# Side-chain substitutions in a minibinder against a NadR/Ttd14 AAA domain

The target was a NadR/Ttd14 AAA domain-containing protein from Schleiferiaceae, and the sequence used may represent one domain of it. The site was a mostly helical surface of aromatic and aliphatic side chains, accompanied by several charged residues.

Target sequence: MKIAVVGPESTGKSVLCKKLALYYNGLWVPEFARYFLLTQSNSYTYADLEKIAVGQLFWERLYESCNKNTWLFYDTTLLTIKIWSEWKYGKTAKLIENNYCSPKYDLILLSDIDLPWTYDPQRENPHDRKELFDFHIETLKNCNYSFEIVSGFGQERLVNALKILENLKSPNIY

Starting binder, 66 residues in three helices: MSEEDEVLAALPKMMEIASKEEKLDPKERKLIKKYFKKLVKLLDKYTKDPELYEKGLKKIEKIAKS

This is the structural model for those sequences.
Amino acid sequence: MKIAVVGPESTGKSVLCKKLALYYNGLWVPEFARYFLLTQSNSYTYADLEKIAVGQLFWERLYESCNKNTWLFYDTTLLTIKIWSEWKYGKTAKLIENNYCSPKYDLILLSDIDLPWTYDPQRENPHDRKELFDFHIETLKNCNYSFEIVSGFGQERLVNALKILENLKSPNIY
Amino acid sequence: MSEEDEVLAALPKMMEIASKEEKLDPKERKLIKKYFKKLVKLLDKYTKDPELYEKGLKKIEKIAKS
């Protein structure tokens, strides 16, 4: 099972991915951009996004090649990078544009904006979360992704995600 | 073995170490930072050369299966 978690910043994506990986005895596929930032001053430019995208694709290929019979929880996708590129710079590099609609995911979990916004110097505007969330939905639809919105606070968010994933694994047959 | 091959061959181990995150000790943090500087230079080459990129992906698949 390949499950991607997407959504605006400060919506708890990494925490959810790690908790789901623990529950299913699977693997959390980290966001490559986090490690890219270790080599920079905790920021990146438009030109860096293509490098980040290549890094994310290599990172994903590695996990997918080693772990074919396990659950993979992707703590971002190229779709996320596409959205950020369009949001911040109004444009997207060709490599990202050609690859952001990958069909490999069994389900996309869209993290809801119902969690309190937390100030982050690398994030520009807390009021844009709703607009950015709607942009995620639009982009997911443009790629014809099957996706589910995950809501709730604290442990409730994990419980709700588990309900979605257990239904995917064993749907009702009434 | 080329510098590129050494960087790609080390990727699985470096990913494993990096996944410790807040549990990384200072030696591991320094090692990860040094490694990712090399990896980013290689990725920059891949953004400029699609043939090299595709060969790199195939090398990663082979390393992952070994």
């Amino acid at each position: 099972m390949k499950i991607a978690v997407v959504g605006p910043e400060s919506t708890g994506k990494s925490v959810l991915c790690k908790k789901l990986a623990l529950y299913y005895n699977g693997l959390w596929v980290p966001e490559f951009a986090r490690y890219f930032l270790l080599t920079q001053s905790n920021s990146y430019t438009y030109a860096d996004l293509e490098k980040i995208a290549v890094g994310q694709l290599f990172w994903e290929r590695l996990y997918e090649s080693c772990n074919k019979n396990t659950w993979l929880f992707y703590d971002t996708t190229l779709l996320t990078i596409k959205i950020w590129s369009e949001w911040k710079y109004g444009k997207t590099a060709k490599l990202i544009e050609n690859n952001y609609c990958s069909p490999k995911y069994d389900l996309i979990l869209l993290s809801d904006i119902d969690l309190p916004w937390t100030y982050d110097p690398q994030r520009e505007n807390p009021h844009d979360r709703k607009e950015l969330f709607d942009f995620h939905i639009e982009t997911l639809k443009n790629c014809n992704y099957s996706f589910e919105i995950v809501s709730g606070f604290g442990q409730e968010r994990l419980v709700n995600a588990l309900k979605i994933l257990e239904n995917l694994k064993s749907p009702n047959i009434y | 073995m080329s510098e590129e091959d050494e960087v790609l061959a080390a990727l699985p181990k470096m990913m494993e170490i990096a996944s410790k995150e807040e549990k990384l000790d200072p030696k591991e943090r320094k090692l990860i930072k040094k490694y990712f500087k090399k990896l980013v230079k290689l990725l920059d080459k891949y953004t400029k050369d699609p043939e090299l990129y595709e060969k790199g992906l195939k090398k990663i698949e082979k390393i992952a299966k070994s």

All structures and binding outcomes here came from computational prediction, and none was measured experimentally. Each variant was compared with its parent, the best design up to that point. Mutations came in pairs, so their individual effects could not be separated. Mutated positions always belong to the binder.

## L to W at position 39 and G to L at position 56

Predicted affinity fell sharply. In helix 2, W39 extended the leucine's contact with target F32 to F58 and W59, while L56 in helix 3 packed on target F58, which glycine had only grazed. However, binder L8 and P12 lost their contacts, suggesting that the added bulk displaced helix 1.

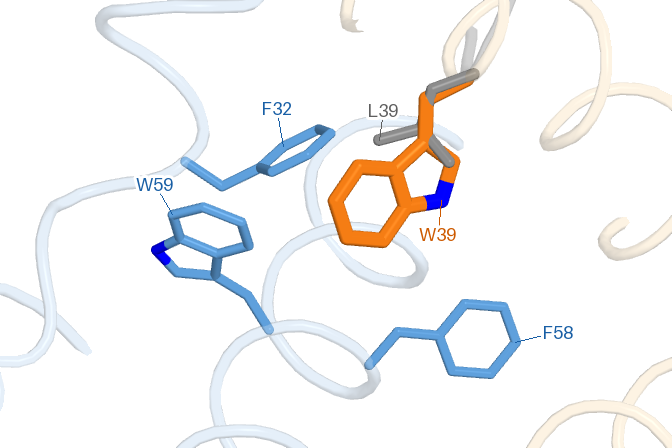
L to W at position 39 beside target F32, F58 and W59, with the old side chain gray, the new one orange and target residues blue. These views use one predicted model apiece and draw its polar contacts as dashes; some don't hold up in repeat predictions, and the text doesn't count them.

## L to Q at position 11 and E to M at position 61

This variant ranked far lower. L11 in helix 1 had lain against target W59 and L62; glutamine kept the latter contact and hydrogen-bonded to W59. M61 in helix 3 traded a salt bridge with target R61 for packing on S65. Placing an amide among nonpolar residues and removing a charge pair may both have been costly.

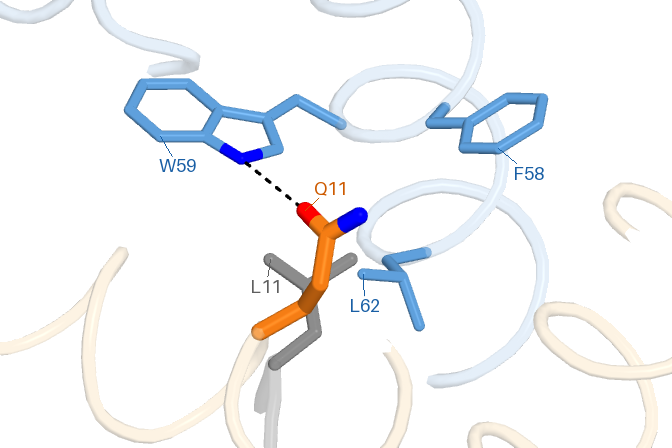
L to Q at position 11, with target F58, W59 and L62.

## P to F at position 12 and D to F at position 44

The pair was predicted to impair binding severely. In the parent, P12 touched target L62 and D44 formed a salt bridge with target K51, which phenylalanine cannot do. The variant could not be placed reliably on the target, leaving its contacts unknown.

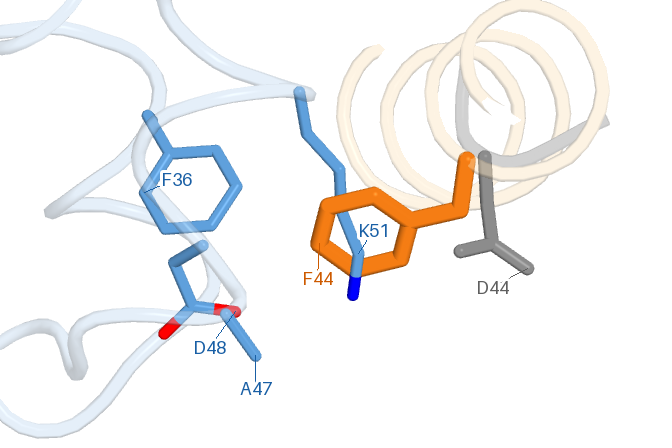
D to F at position 44, superimposed on the parent's pose, with target F36, A47, D48 and K51.

## A to G at position 18 and I to G at position 32

Predicted affinity was essentially unchanged, and the parent was retained. A18 had packed on target Y35, whereas G18 only brushed R34 and Y35. Position 32 lost a marginal contact with target L38. Neither side chain appeared essential in this background.

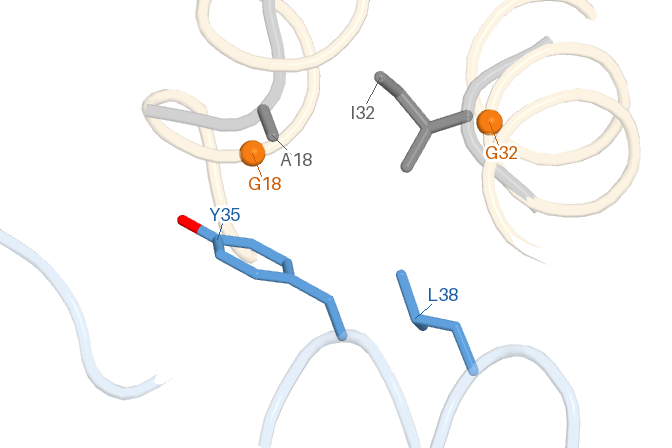
A to G at position 18 and I to G at position 32, with target Y35 and L38.

## I to L at position 17 and L to M at position 57

Predicted affinity rose, and this variant became the parent. Neither residue at position 17 contacted the target consistently, and M57 in helix 3 lay against target F58 and R61, as leucine had. Helix 1 exchanged several contacts, with binder A18 gaining a backbone hydrogen bond to target Y35. Flexible methionine may have allowed a better fit, but the contacts did not establish the cause.

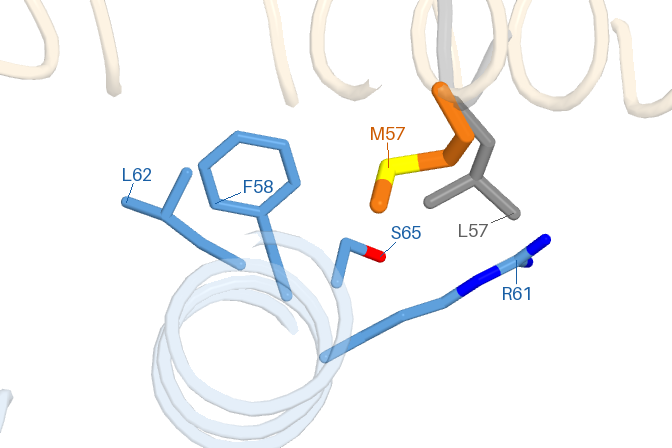
L to M at position 57, with the old binder superimposed on the new pose, beside target F58, R61, L62 and S65.

## K to V at position 33 and L to W at position 43

The variant ranked far below its parent. V33 packed on target T39, which lysine had scarcely reached. L43 had contacted target F32, V54 and F58; tryptophan exchanged F32 for G55 and hydrogen-bonded to the V54 backbone. Binder E54 also lost its salt bridge to target R61. The indole was possibly too large for this central position.

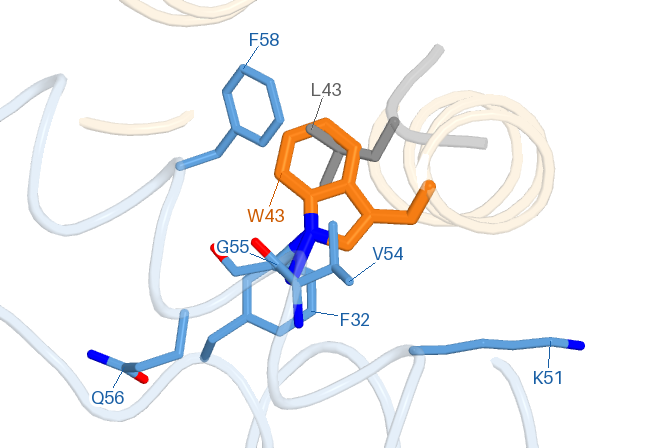
L to W at position 43, with target F32, K51, V54, G55, Q56 and F58.

## A to R at position 18 and Y to F at position 46

These mutations were predicted to impair binding. R18 reached target P30 and hydrogen-bonded to Y63, but lacked alanine's backbone bond to Y35. F46 packed on target V54 and F58, where tyrosine had made little contact. Nearby, binder E21 lost its salt bridge with target R34, perhaps because the long, positive arginine disturbed that edge of the interface.

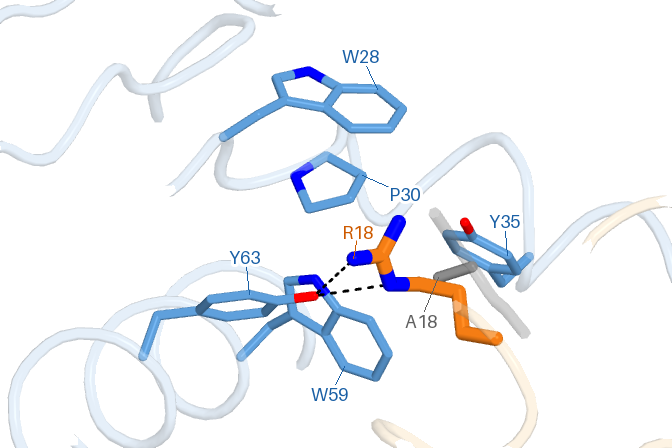
A to R at position 18, with target W28, P30, Y35, W59 and Y63.

## M to L at position 15 and M to L at position 57

Predicted affinity fell. Restoring L57 preserved the contacts with target F58 and R61. In helix 1, M15 had spanned target L62, Y63 and C66, whereas L15 touched W59 and Y63, and binder A18 lost its backbone hydrogen bond. The shorter, branched leucine may have seated this helix less well.

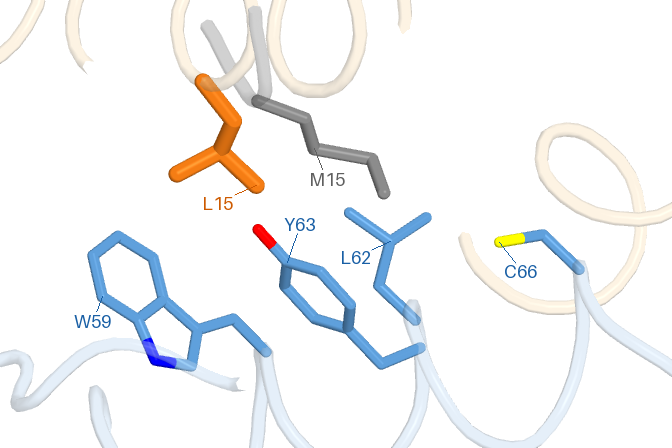
M to L at position 15, with target W59, L62, Y63 and C66.

## S to F at position 19 and K to L at position 33

This combination ranked lower. F19 and L33 packed on target W28 and L38, respectively, which the original residues had only skimmed. Meanwhile, binder L11 lost target F58 and L62, suggesting that peripheral hydrophobic contacts came at the expense of more central ones.

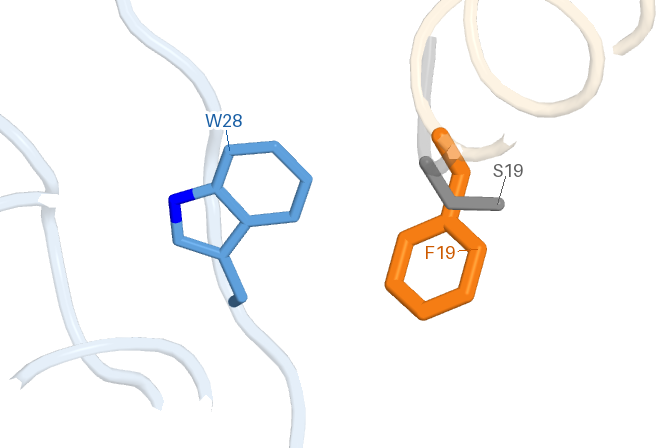
S to F at position 19, with target W28.

## M to Y at position 15 and S to L at position 19

Binding was predicted to weaken. Y15 gave up methionine's contacts with target L62 and C66, kept Y63, reached P30 and W59, and hydrogen-bonded to the W28 backbone. L19 also packed on target W28. Binder L39 and L43 both lost target F58, again consistent with a shift away from the central patch.

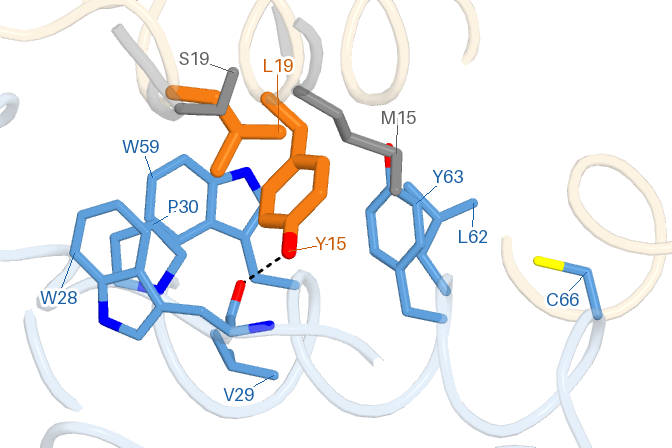
M to Y at position 15 and S to L at position 19, with target W28, V29, P30, W59, L62, Y63 and C66.

## F to Y at position 36 and L to E at position 43

Predicted affinity dropped steeply, and no dependable pose emerged. In the parent, binder F36 sat among target F32, Y35 and W59, and binder L43 against target F32, V54 and F58. Burying a hydroxyl and a carboxylate on these largely nonpolar surfaces was probably unfavorable.

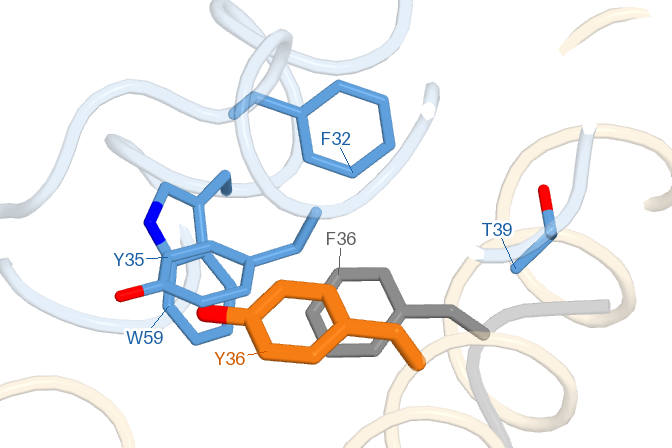
F to Y at position 36, with target F32, Y35, T39 and W59.

## M to L at position 15 and M to F at position 57

The variant ranked below the parent. F57 kept methionine's contacts with target F58 and R61, but L15 packed only on target W59. Both L15 variants lost the same three contacts elsewhere, including the bond from binder A18, which implicated position 15 without isolating it.

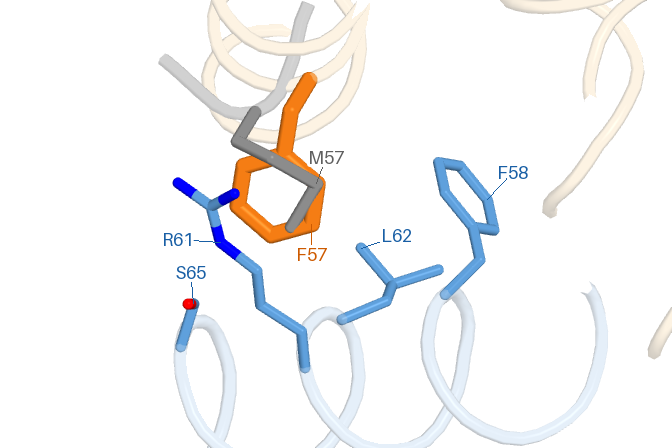
M to F at position 57, with target F58, R61, L62 and S65.

## L to Y at position 39 and Y to H at position 46

A fall in predicted affinity followed. Y39 exchanged leucine's contact with target F58 for F32 and G55, hydrogen-bonding to the G55 backbone, while H46 packed more closely on target F58 than tyrosine had. Binder L11 and M15 each lost a contact. As with tryptophan, a ring at position 39 may have repositioned helix 1.

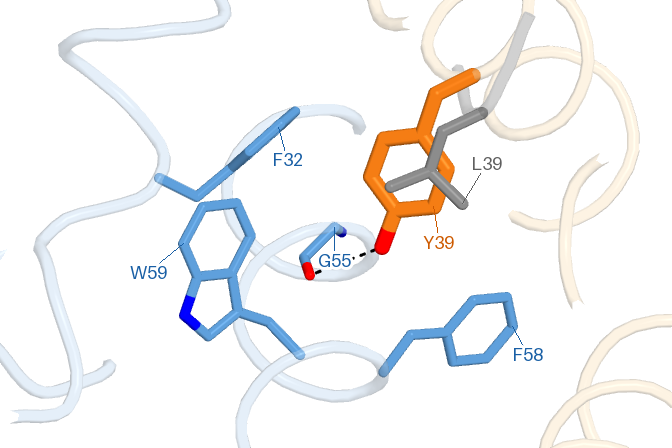
L to Y at position 39, with target F32, G55, F58 and W59.

## L to I at position 43 and I to V at position 60

The pair was predicted to improve binding and was carried forward. I43 kept target V54 and F58 and exchanged F32 for G55, while binder L39 picked up target F32. The smaller V60 in helix 3 added target L62 to its F58 contact. Binder L8 regained target F58, and D44 gained a salt bridge to target K51. Compact, branched side chains plausibly let the helices settle more snugly.

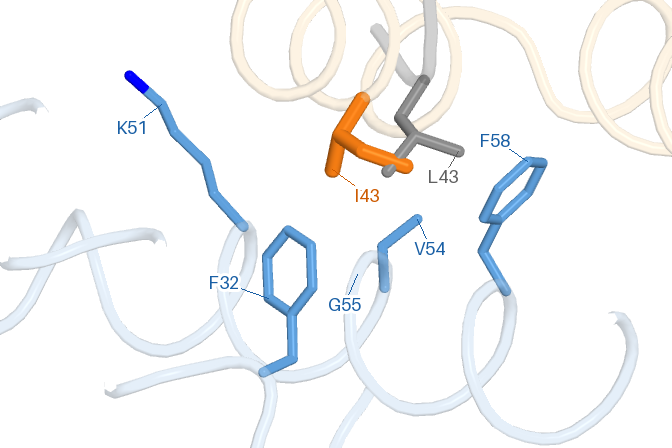
L to I at position 43, with target F32, K51, V54, G55 and F58.

## L to Y at position 11 and L to P at position 39

This variant ranked much lower. Y11 left target F58, kept L62, reached Y63 and C66, and hydrogen-bonded to N67, while binder M15 lost target L62 and C66. P39 made no stable contact where leucine had touched target F32 and F58. Proline may also have distorted helix 2.

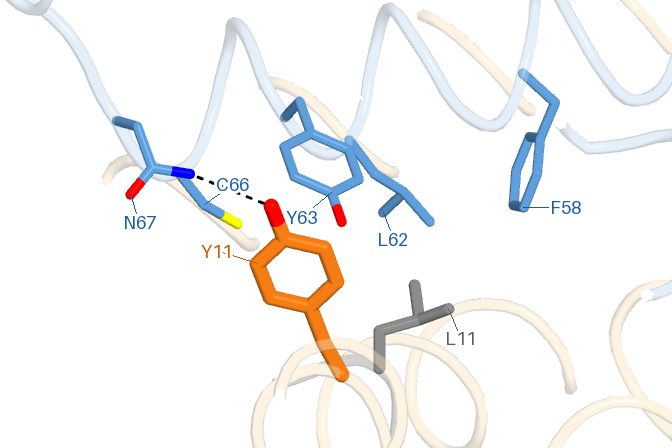
L to Y at position 11, with target F58, L62, Y63, C66 and N67.

## F to H at position 36 and T to S at position 47

Predicted affinity fell substantially. Of phenylalanine's three aromatic partners, H36 retained only target Y35, losing F32 and W59. S47 kept target V54 but lost E50. Both replacements were smaller and more polar, and probably covered the surface less effectively.

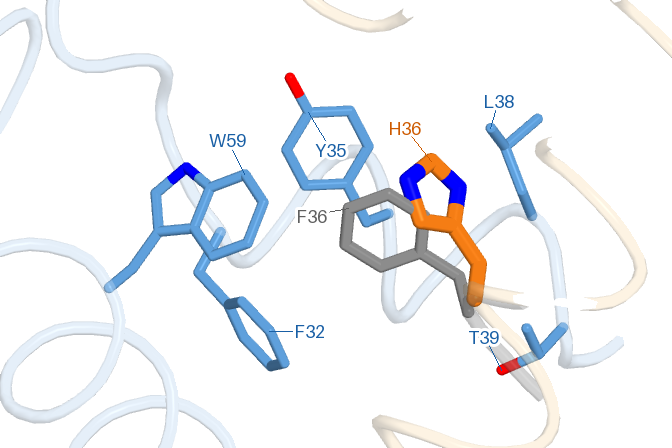
F to H at position 36, with target F32, Y35, L38, T39 and W59.

## D to E at position 44 and T to V at position 47

Predicted affinity rose, and both helix 2 mutations were kept. The longer E44 preserved the salt bridge to target K51 and also packed against it. V47 added target K51 to threonine's contacts with E50 and V54. Replacing a hydroxyl with a methyl likely suited V54 and the aliphatic stems of the charged residues.

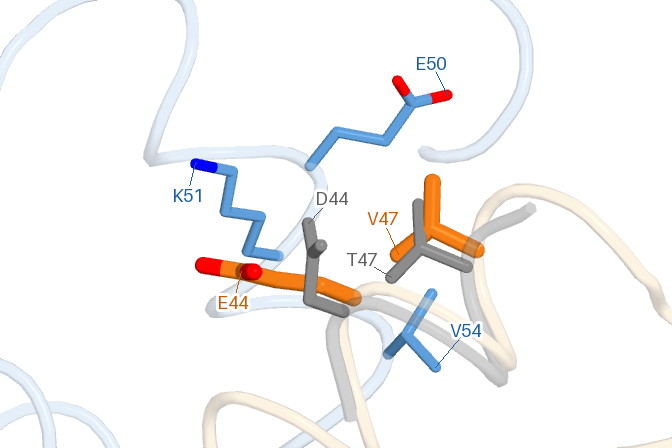
T to V at position 47 and D to E at position 44, with target E50, K51 and V54.

## The final design

The best design carried L17, I43, E44, V47, M57 and V60. It ranked far above the starting binder, and its interface was predicted with confidence.

Final sequence: MSEEDEVLAALPKMMELASKEEKLDPKERKLIKKYFKKLVKLIEKYVKDPELYEKGMKKVEKIAKS

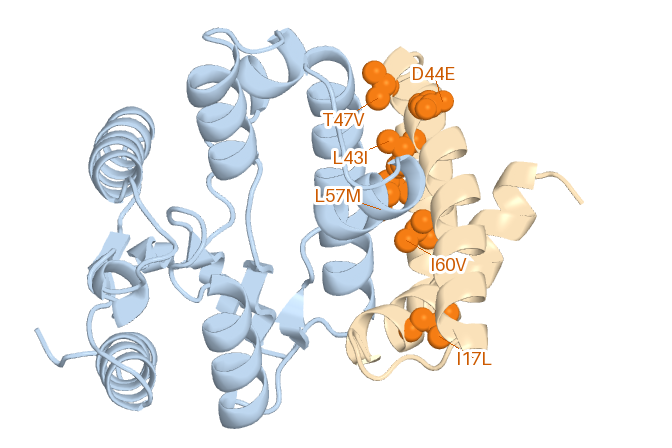
The final complex, with the target pale blue, the binder pale orange and side chains differing from the start as orange spheres.

## What the predictions favored

The predictions favored close nonpolar packing around target F32, F58, W59 and L62. On the binder, this meant phenylalanine at position 36 in the aromatic cluster, leucine at 11 and 39, methionine at 15 and 57, and compact branched residues at 43, 47 and 60. Around this core, binder E21, E44, E54 and E61 paired with target K18, R34, K51 and R61. Position 18 accommodated alanine or glycine.

Variants ranked lower when they placed large rings at 11, 15, 39 or 43, polar groups at 11, 36 or 43, or proline at 39, or when they removed the acid at 44 or 61. Extra hydrophobic contact at 19 or 33 brought no predicted benefit, and new side-chain hydrogen bonds did not offset disturbed packing. Because every mutation had a partner, these preferences remain inferences.